A binder to the DUF306 domain-containing protein from Streptococcus sp. must satisfy two kinds of chemistry on one surface of strands and loops. Exposed nonpolar side chains reward burial, while the acidic and polar groups beside them need partners to replace the water they lose. Structures and binding effects here are predicted by computer models, and none is an experimental result.

Target sequence: MASISVSQAIQPKFEQMAHVMLTTTFDEAYVYADGKRTDKIDGYRADFLVMTGDLAGLTFTAKFEKLPANVQQMQQYRMKFDAERTKVYVRQGQIGMSVWATELEPLAQSQK

Starting binder, a 74-residue minibinder: NLSDKRWKQIFENYLERAEKALKHPEDKKELKRLIQIFKNLAELAKKQPSPYAKKIAKKFIKVAKELEKALAAQ

Folding the sequences together gives this model.
Amino acid sequence: MASISVSQAIQPKFEQMAHVMLTTTFDEAYVYADGKRTDKIDGYRADFLVMTGDLAGLTFTAKFEKLPANVQQMQQYRMKFDAERTKVYVRQGQIGMSVWATELEPLAQSQK
Amino acid sequence: NLSDKRWKQIFENYLERAEKALKHPEDKKELKRLIQIFKNLAELAKKQPSPYAKKIAKKFIKVAKELEKALAAQ
């Protein structure tokens, strides 16, 4: 019997929260071979802010395997992640997350 | 809406990142990324009804300008 990770424990709540993308673009992460950067990209990263729920106010970096299309800064999103690749940690007394995201879906503007 | 305490925490966390970035201004990509983040956080905070959040929006902009100055010096 496998125990659940912290990422698996928070996943149902996290994926229902609203997130805002804080940047206009993603940063490319390159594959390294023999200590040297190649031209291959293994992921795309951007900063997000959690807007709702128990984690509201948390900022984090999310990495995507493929560059998401049609994303806009300051848009609210639902985000799904890979719990096995996503890490939750404590740094300087605060929760941090390194999110490996699998979906990014625009939210309807239900907060009025 | 985020609470005043959460706005303070967001500012303190990103200020720490900005201070580290200012120690390594040759990392132009990080400076540009943080400038965007600070300006966007200011916009979010400015839209909040709280006077505190509006005050913190001004602090976000002030740090963004410091980062822009460091970037321009490179």

The binder's first helix lies along target L49, G57 and T59, with binder Y14 and R17 engaging target D47. Its second helix covers target L22 to T24 and reaches D27 and M74. Each mutant is compared with the parent, the best design up to that point.

## Mutant 1: R6K/K29R

R6K/K29R is predicted to bind more tightly than the starting design and becomes the parent. In the first helix, lysine 6 preserves arginine's hydrogen bond to the backbone of target A56. In the second, arginine 29 turns a simple contact with target D27 into a salt bridge, despite approaching positively charged target R37. Binder L44 also reaches target V20. The salt bridge is a plausible contributor, but the two changes are not separated.

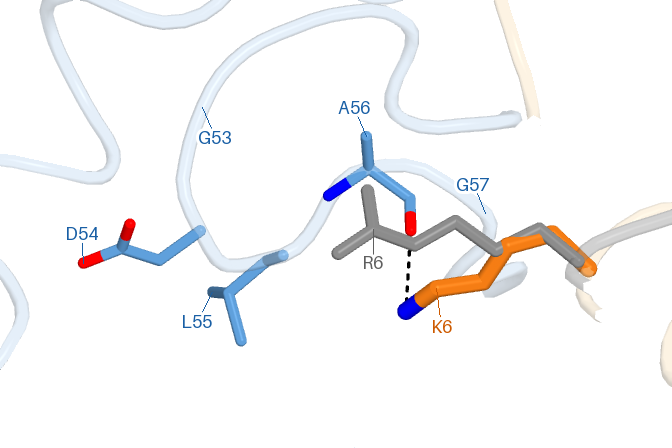
R6K beside target A56 and G57, with the old side chain gray, the new one orange and target residues blue. Only one of the repeated predictions is pictured each time, with dashes for its possible hydrogen bonds; only those that persist from model to model count as bonds in the text.

## Mutant 2: L2F/L44F

With L2F/L44F, predicted affinity falls. Phenylalanine 2, in the binder's N-terminal loop, keeps leucine's contacts with target L49, M51 and G57 but loses A56. Phenylalanine 44, in the second helix, adds target L22 to V20 and M74. Meanwhile binder N13 loses its hydrogen bond to target Q94, and binder N40 leaves target M74. Rigid rings may fit these patches less well than leucine.

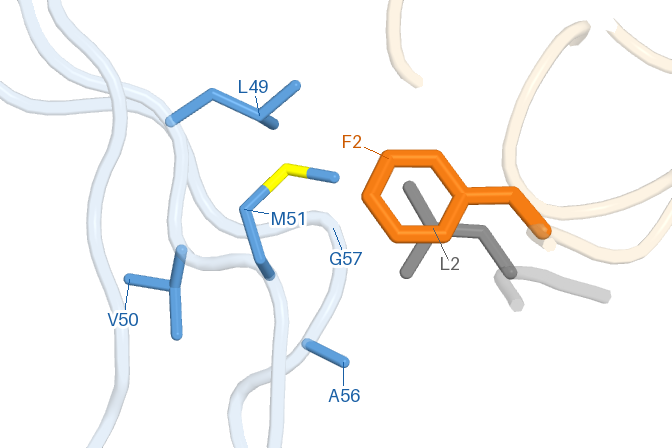
L2F beside target L49, M51, A56 and G57.

## Mutant 3: E43M

E43M leaves predicted affinity about level, and the parent stays. Methionine in the second helix settles against target M74, which glutamate only grazes. The pairing is chemically reasonable but apparently adds little.

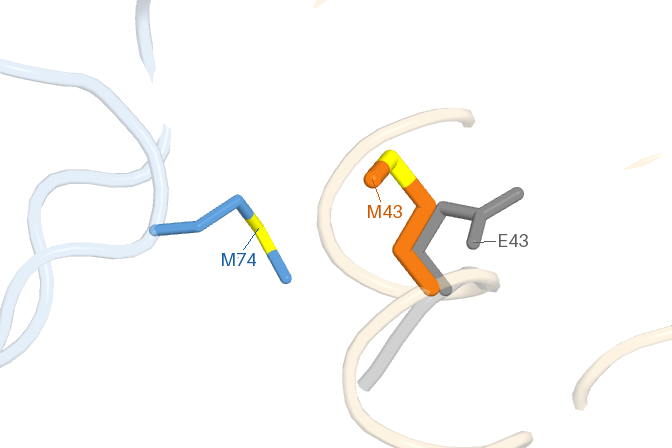
E43M beside target M74.

## Mutant 4: L2Q/E43A

L2Q/E43A is predicted to impair binding severely. Glutamine 2 gives up leucine's hold on target L49, M51, A56 and G57, and binder L44 loses target V20. Alanine 43, like glutamate, only brushes target M74. The likelier cause is therefore the polar amide at position 2, which poorly replaces a leucine covering nonpolar surface.

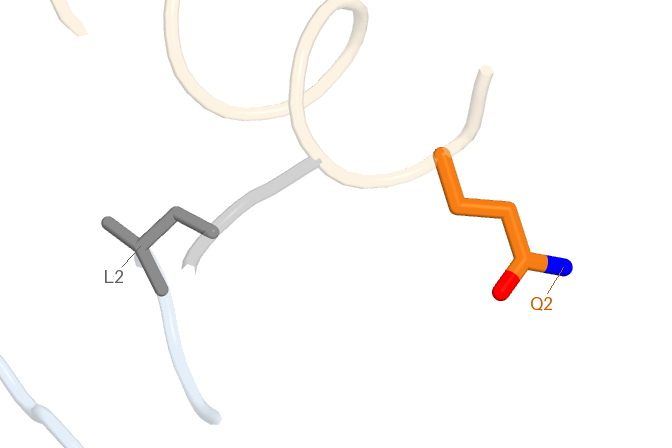
L2Q, with the old binder overlaid on the new pose and no target residue near enough to draw.

## Mutant 5: N40Q

N40Q scores about the same as the parent and is not kept. Asparagine, in the second helix, hydrogen-bonds to target Q73 and the L22 backbone. The longer glutamine bonds to the target M21 backbone instead and rests against L22 and Q73, while binder K47 picks up target M74. One polar arrangement seems as good as the other.

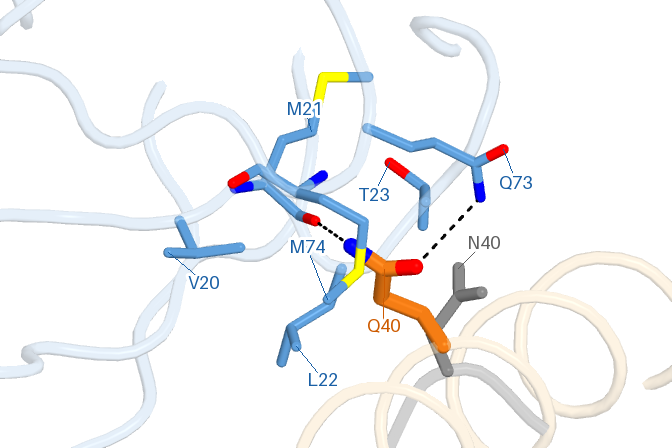
N40Q beside target M21, L22, Q73 and M74.

## Mutant 6: N13T/I37Y

Predicted affinity falls sharply with N13T/I37Y. Threonine 13, in the first helix, lacks asparagine's bond to target Q94. Tyrosine 37, in the second, keeps isoleucine's contacts with target L22, T23 and D47 and adds a hydrogen bond to D47. However, binder Y14 and R17 both lose their bonds to that aspartate, and binder L2 leaves target L49. The bulky phenol may displace better partners for the carboxylate.

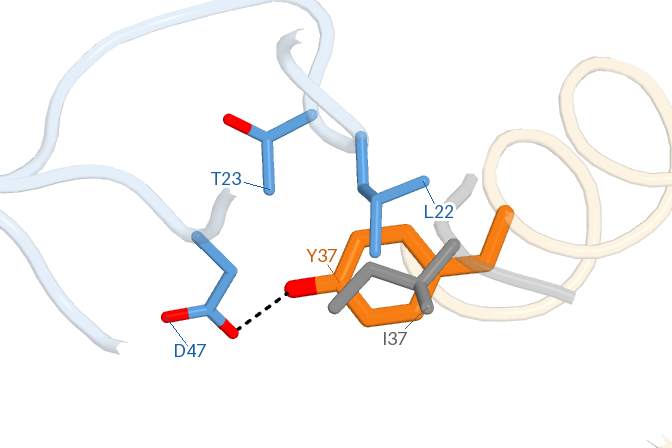
I37Y beside target L22, T23 and D47.

## Mutant 7: R29N/N40V

R29N/N40V is predicted to bind about as tightly as the parent, which is retained. Asparagine 29 forfeits the salt bridge to target D27 but also removes a positive charge near target R37. Valine 40 lies against target L22 and Q73 without asparagine's hydrogen bonds. Binder Y14 gains target L22, and binder E43 gains target M74. Either the lost polar interactions matter little or the gains offset them.

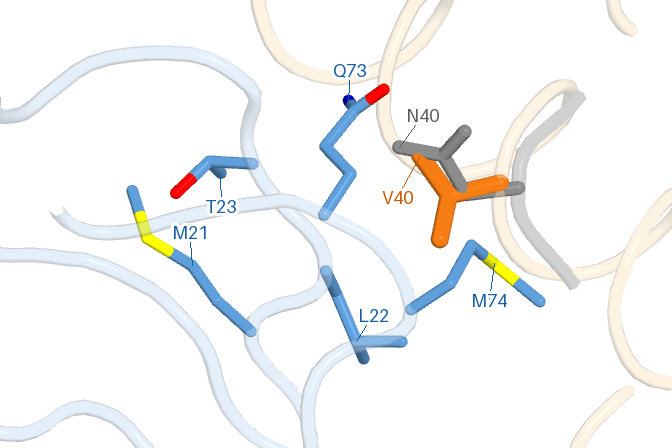
N40V beside target L22, Q73 and M74.

## Mutant 8: N13Q/L44F

N13Q/L44F is predicted to weaken binding. Glutamine 13 shifts its hydrogen bond from target Q94 to T59. Phenylalanine 44 again adds target L22, and binder N40 again loses target M74. New contacts from binder I10, R29 and R33 to target T59, E28 and R45, respectively, do not rescue the mutant. Its overlap with mutant 2 casts suspicion on L44F.

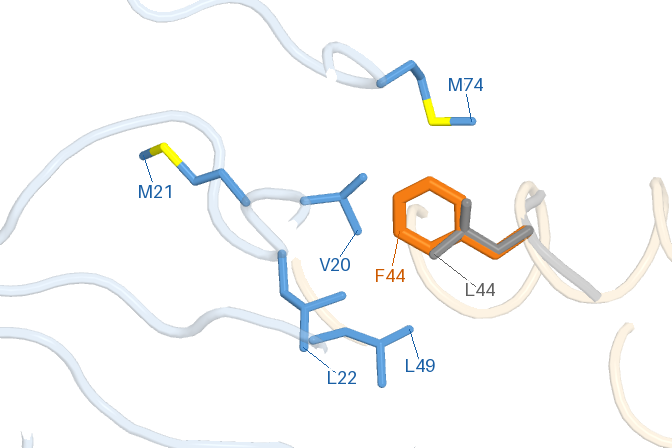
L44F beside target V20, L22 and M74.

## Mutant 9: R29K/L44F

R29K/L44F scores below the parent. Lysine 29 fails to maintain the salt bridge to target D27. Phenylalanine 44 spreads across target V20, L22, Q73 and M74, and binder N40 once more loses M74. Although L44F is never tested alone, the repeated pattern suggests that the ring crowds this patch even as it touches more of it.

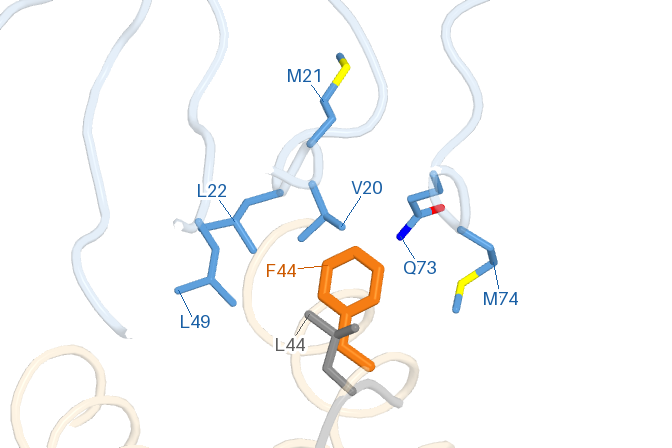
L44F beside target V20, L22, Q73 and M74.

## Mutant 10: Q9R/N40I

With Q9R/N40I, predicted affinity rises, and this mutant becomes the parent. Arginine 9 reaches from the first helix to target Q94, where glutamine has no lasting contact, while binder N13 loses its bond to Q94. Isoleucine 40 exchanges hydrogen bonds for close contact with target L22, T23 and Q73, and binder E43 and K47 meet target M74. Isoleucine may fill this site more fully than valine, although the pair shares the credit.

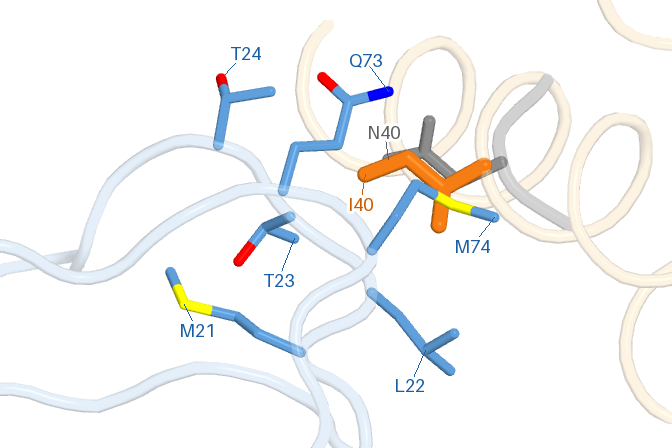
N40I beside target L22, T23 and Q73.

## Mutant 11: L41Y/K47E

L41Y/K47E is predicted to bind far more weakly. In the second helix, tyrosine 41 extends leucine's contact with target L22 to L49, while glutamate 47 all but releases target M74. Binder L44 gains target M51, but binder Y14 loses target D47 and T59, and binder R9 loses target Q94. The larger ring may push the first helix out of place, though the charge reversal could also contribute.

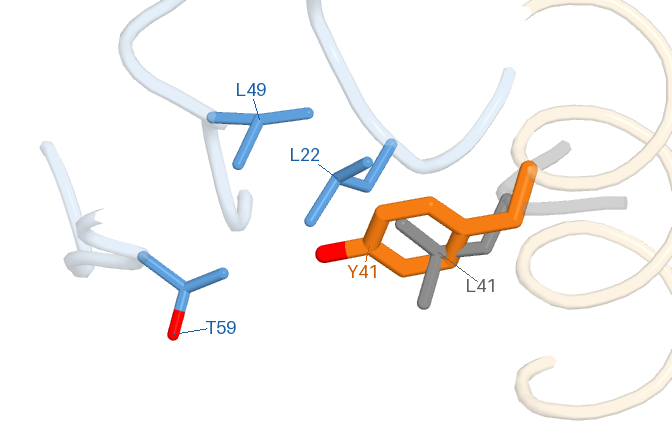
L41Y beside target L22, L49 and T59.

## Mutant 12: I10L/I37L

I10L/I37L scores far below the parent. Leucine 10, in the first helix, moves from target G57 to L49. Leucine 37 loses target T23 and D47 and only skims L22. Binder Y14 and R17 lose their bonds to target D47, and binder L2 leaves target L49, against which a new backbone bond from binder N1 to target M51 counts for little. Since leucine and isoleucine are isomers, the penalty points to shape, presumably the branch next to the backbone.

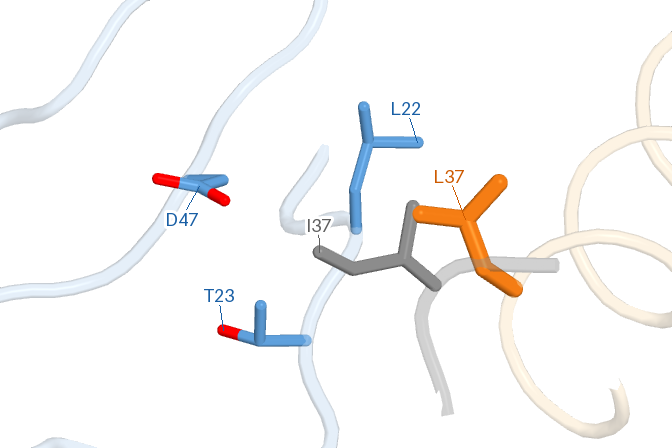
I37L beside target L22, T23 and D47.

## Mutant 13: E12D

E12D has no clear effect on predicted binding and is not adopted. Neither acid at this first-helix position holds onto the target. Binder N13 regains its bond to target Q94, without evident benefit.

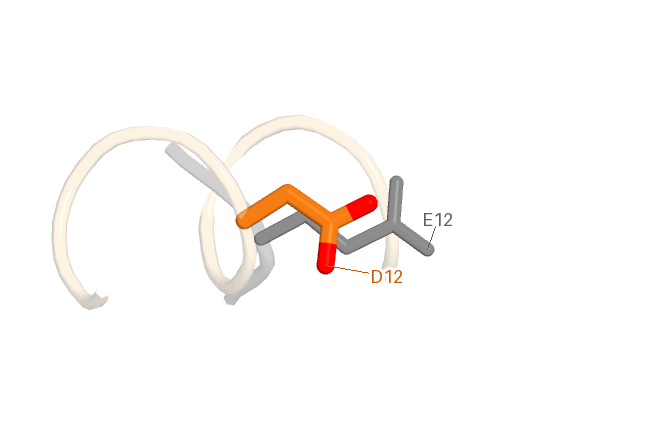
E12D, with no target residue near enough to draw.

## Mutant 14: N13K

N13K is predicted to improve binding and is carried forward as the parent. Whereas asparagine scarcely reaches target Q94, lysine hydrogen-bonds to both the backbone and side chain of target T59. Binder Q36 gains target T23, and binder R33 loses its salt bridge to target D47. This single change isolates the gain, which plausibly reflects lysine's reach and its charged donor group.

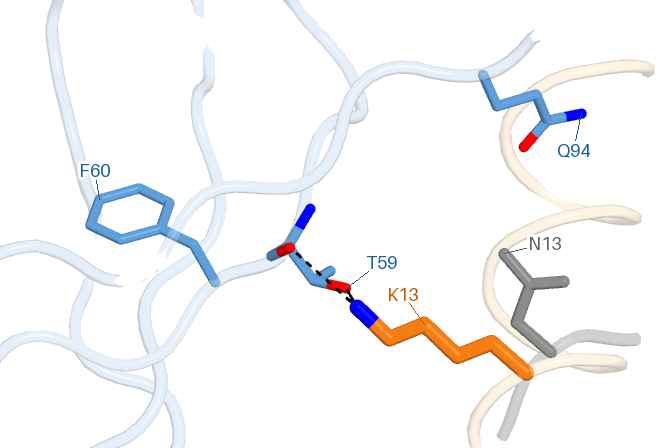
N13K beside target T59, F60 and Q94.

## Mutant 15: I40P

I40P is predicted to weaken binding. Proline keeps target L22 and Q73 but trades T23 for M74. Binder I37 loses its backbone bond to target L22, and binder Q36 and L44 lose target T23 and V20, respectively, although binder R29 and R33 gain contacts. Proline has no amide hydrogen and probably distorts the second helix.

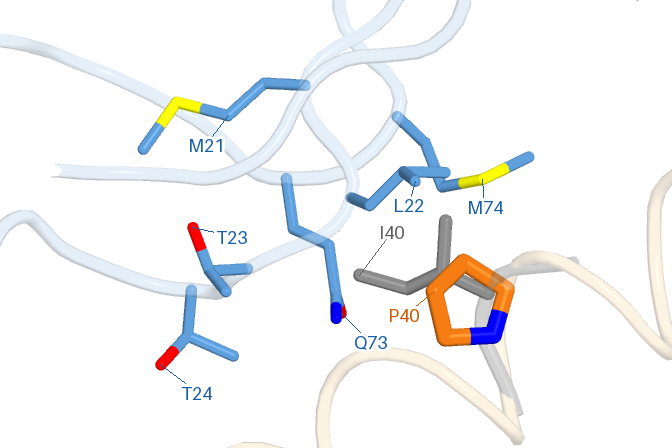
I40P beside target L22, T23, Q73 and M74.

## Mutant 16: K6R/L44E

With K6R/L44E, predicted affinity falls steeply. Arginine 6 keeps the bond to the target A56 backbone and adds contact with G57. Glutamate 44 still lies against target V20 and M74, so contacts alone do not explain the drop. The likely cost is removing water from a carboxylate and placing it against nonpolar side chains.

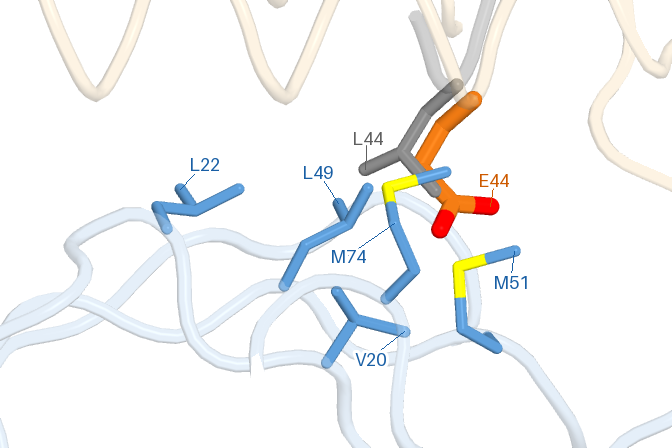
L44E beside target V20, L22 and M74.

## Mutant 17: R33D

R33D scores level with the parent and is set aside. In the second helix, arginine forms a salt bridge with target D27 but sits near target R45. Aspartate removes both interactions and brings its own negative charge near D27, which binder R29 now lies against. The mixed charges here may leave little preference for either sign.

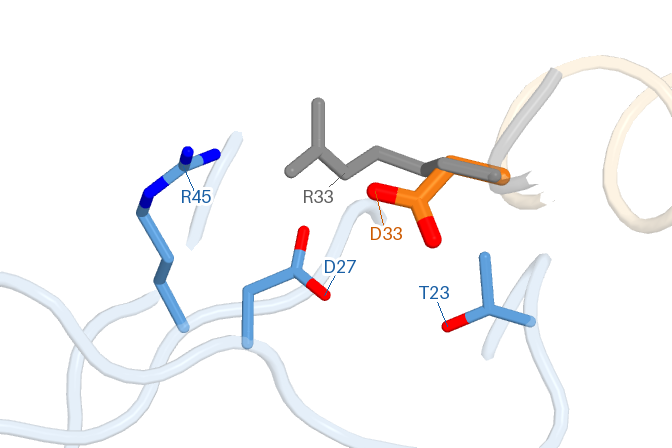
R33D beside target T23, D27 and R45.

## Mutant 18: R33Y

R33Y leaves predicted binding essentially unchanged, so the parent stands. In place of the salt bridge, tyrosine contacts target T23, D27, R45, A46 and D47, hydrogen-bonding to the backbone and side chain of D47. Binder R29 and Q36 gain bonds to the target backbone, while binder R17 approaches the positive charge of target R45. This richer network brings no net advantage.

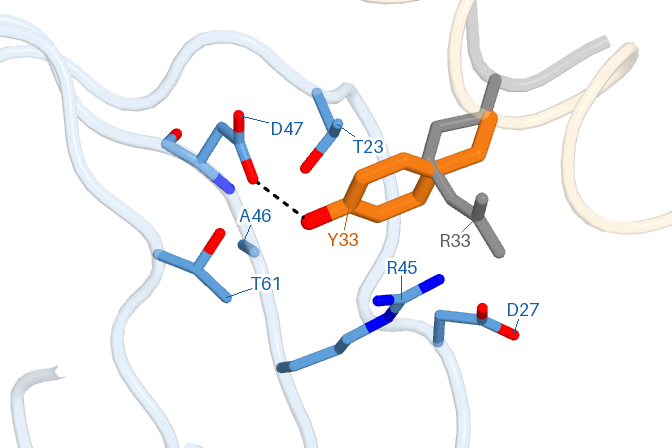
R33Y beside target D27, R45, A46 and D47.

## Mutant 19: R9I

R9I is predicted to bind about as well as the parent and is not kept. Isoleucine nearly loses arginine's contact with target Q94. That contact thus appears dispensable, which indirectly favors N40I as the source of the gain in mutant 10.

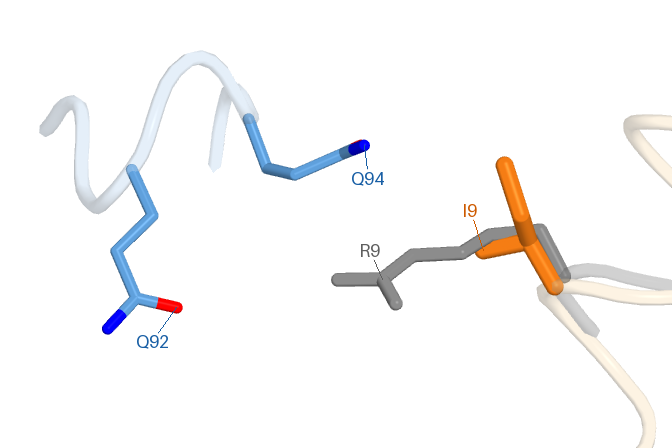
R9I beside target Q92 and Q94.

## The final design and its target

The best design is mutant 14, which carries R6K/Q9R/N13K/K29R/N40I. It is predicted to bind far more tightly than the starting design, and its interface is modelled with confidence.

Final binder: NLSDKKWKRIFEKYLERAEKALKHPEDKRELKRLIQIFKILAELAKKQPSPYAKKIAKKFIKVAKELEKALAAQ

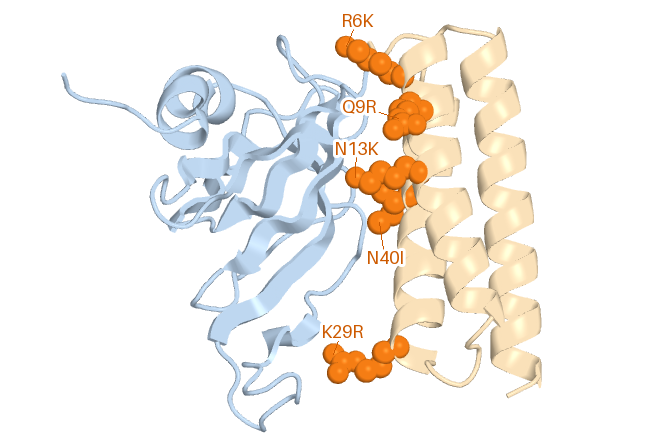
The final complex, with the target pale blue, the binder pale orange and side chains that differ from the start as orange spheres.

The predictions favor closely fitting aliphatic side chains over the target's nonpolar surface: binder L2 on target L49, A56 and G57, binder I10 on target G57 and T59, binder I37, I40 and L41 around target L22, and binder L44 on target V20 and M74. Much of this evidence comes from paired changes, so individual assignments remain inferences.

Among polar interactions, they favor lysine at binder position 13 for target T59, and preserving binder Y14 and R17 as partners for target D47. Every mutant that breaks the Y14 bond is predicted to bind far more weakly. Binder K6 and Q36 supply hydrogen bonds to target A56 and T24, and binder R29 pairs with target D27 and E28, though its individual benefit is uncertain. Binder positions 9, 12, 33 and 43 tolerate the single changes tried.

The predictions argue against aromatic bulk at binder positions 37, 41 and 44, a polar residue at 2, an acid at 44, proline at 40, and replacing both I10 and I37 with leucine. On this surface, shape and chemical match appear to matter more than additional contacts.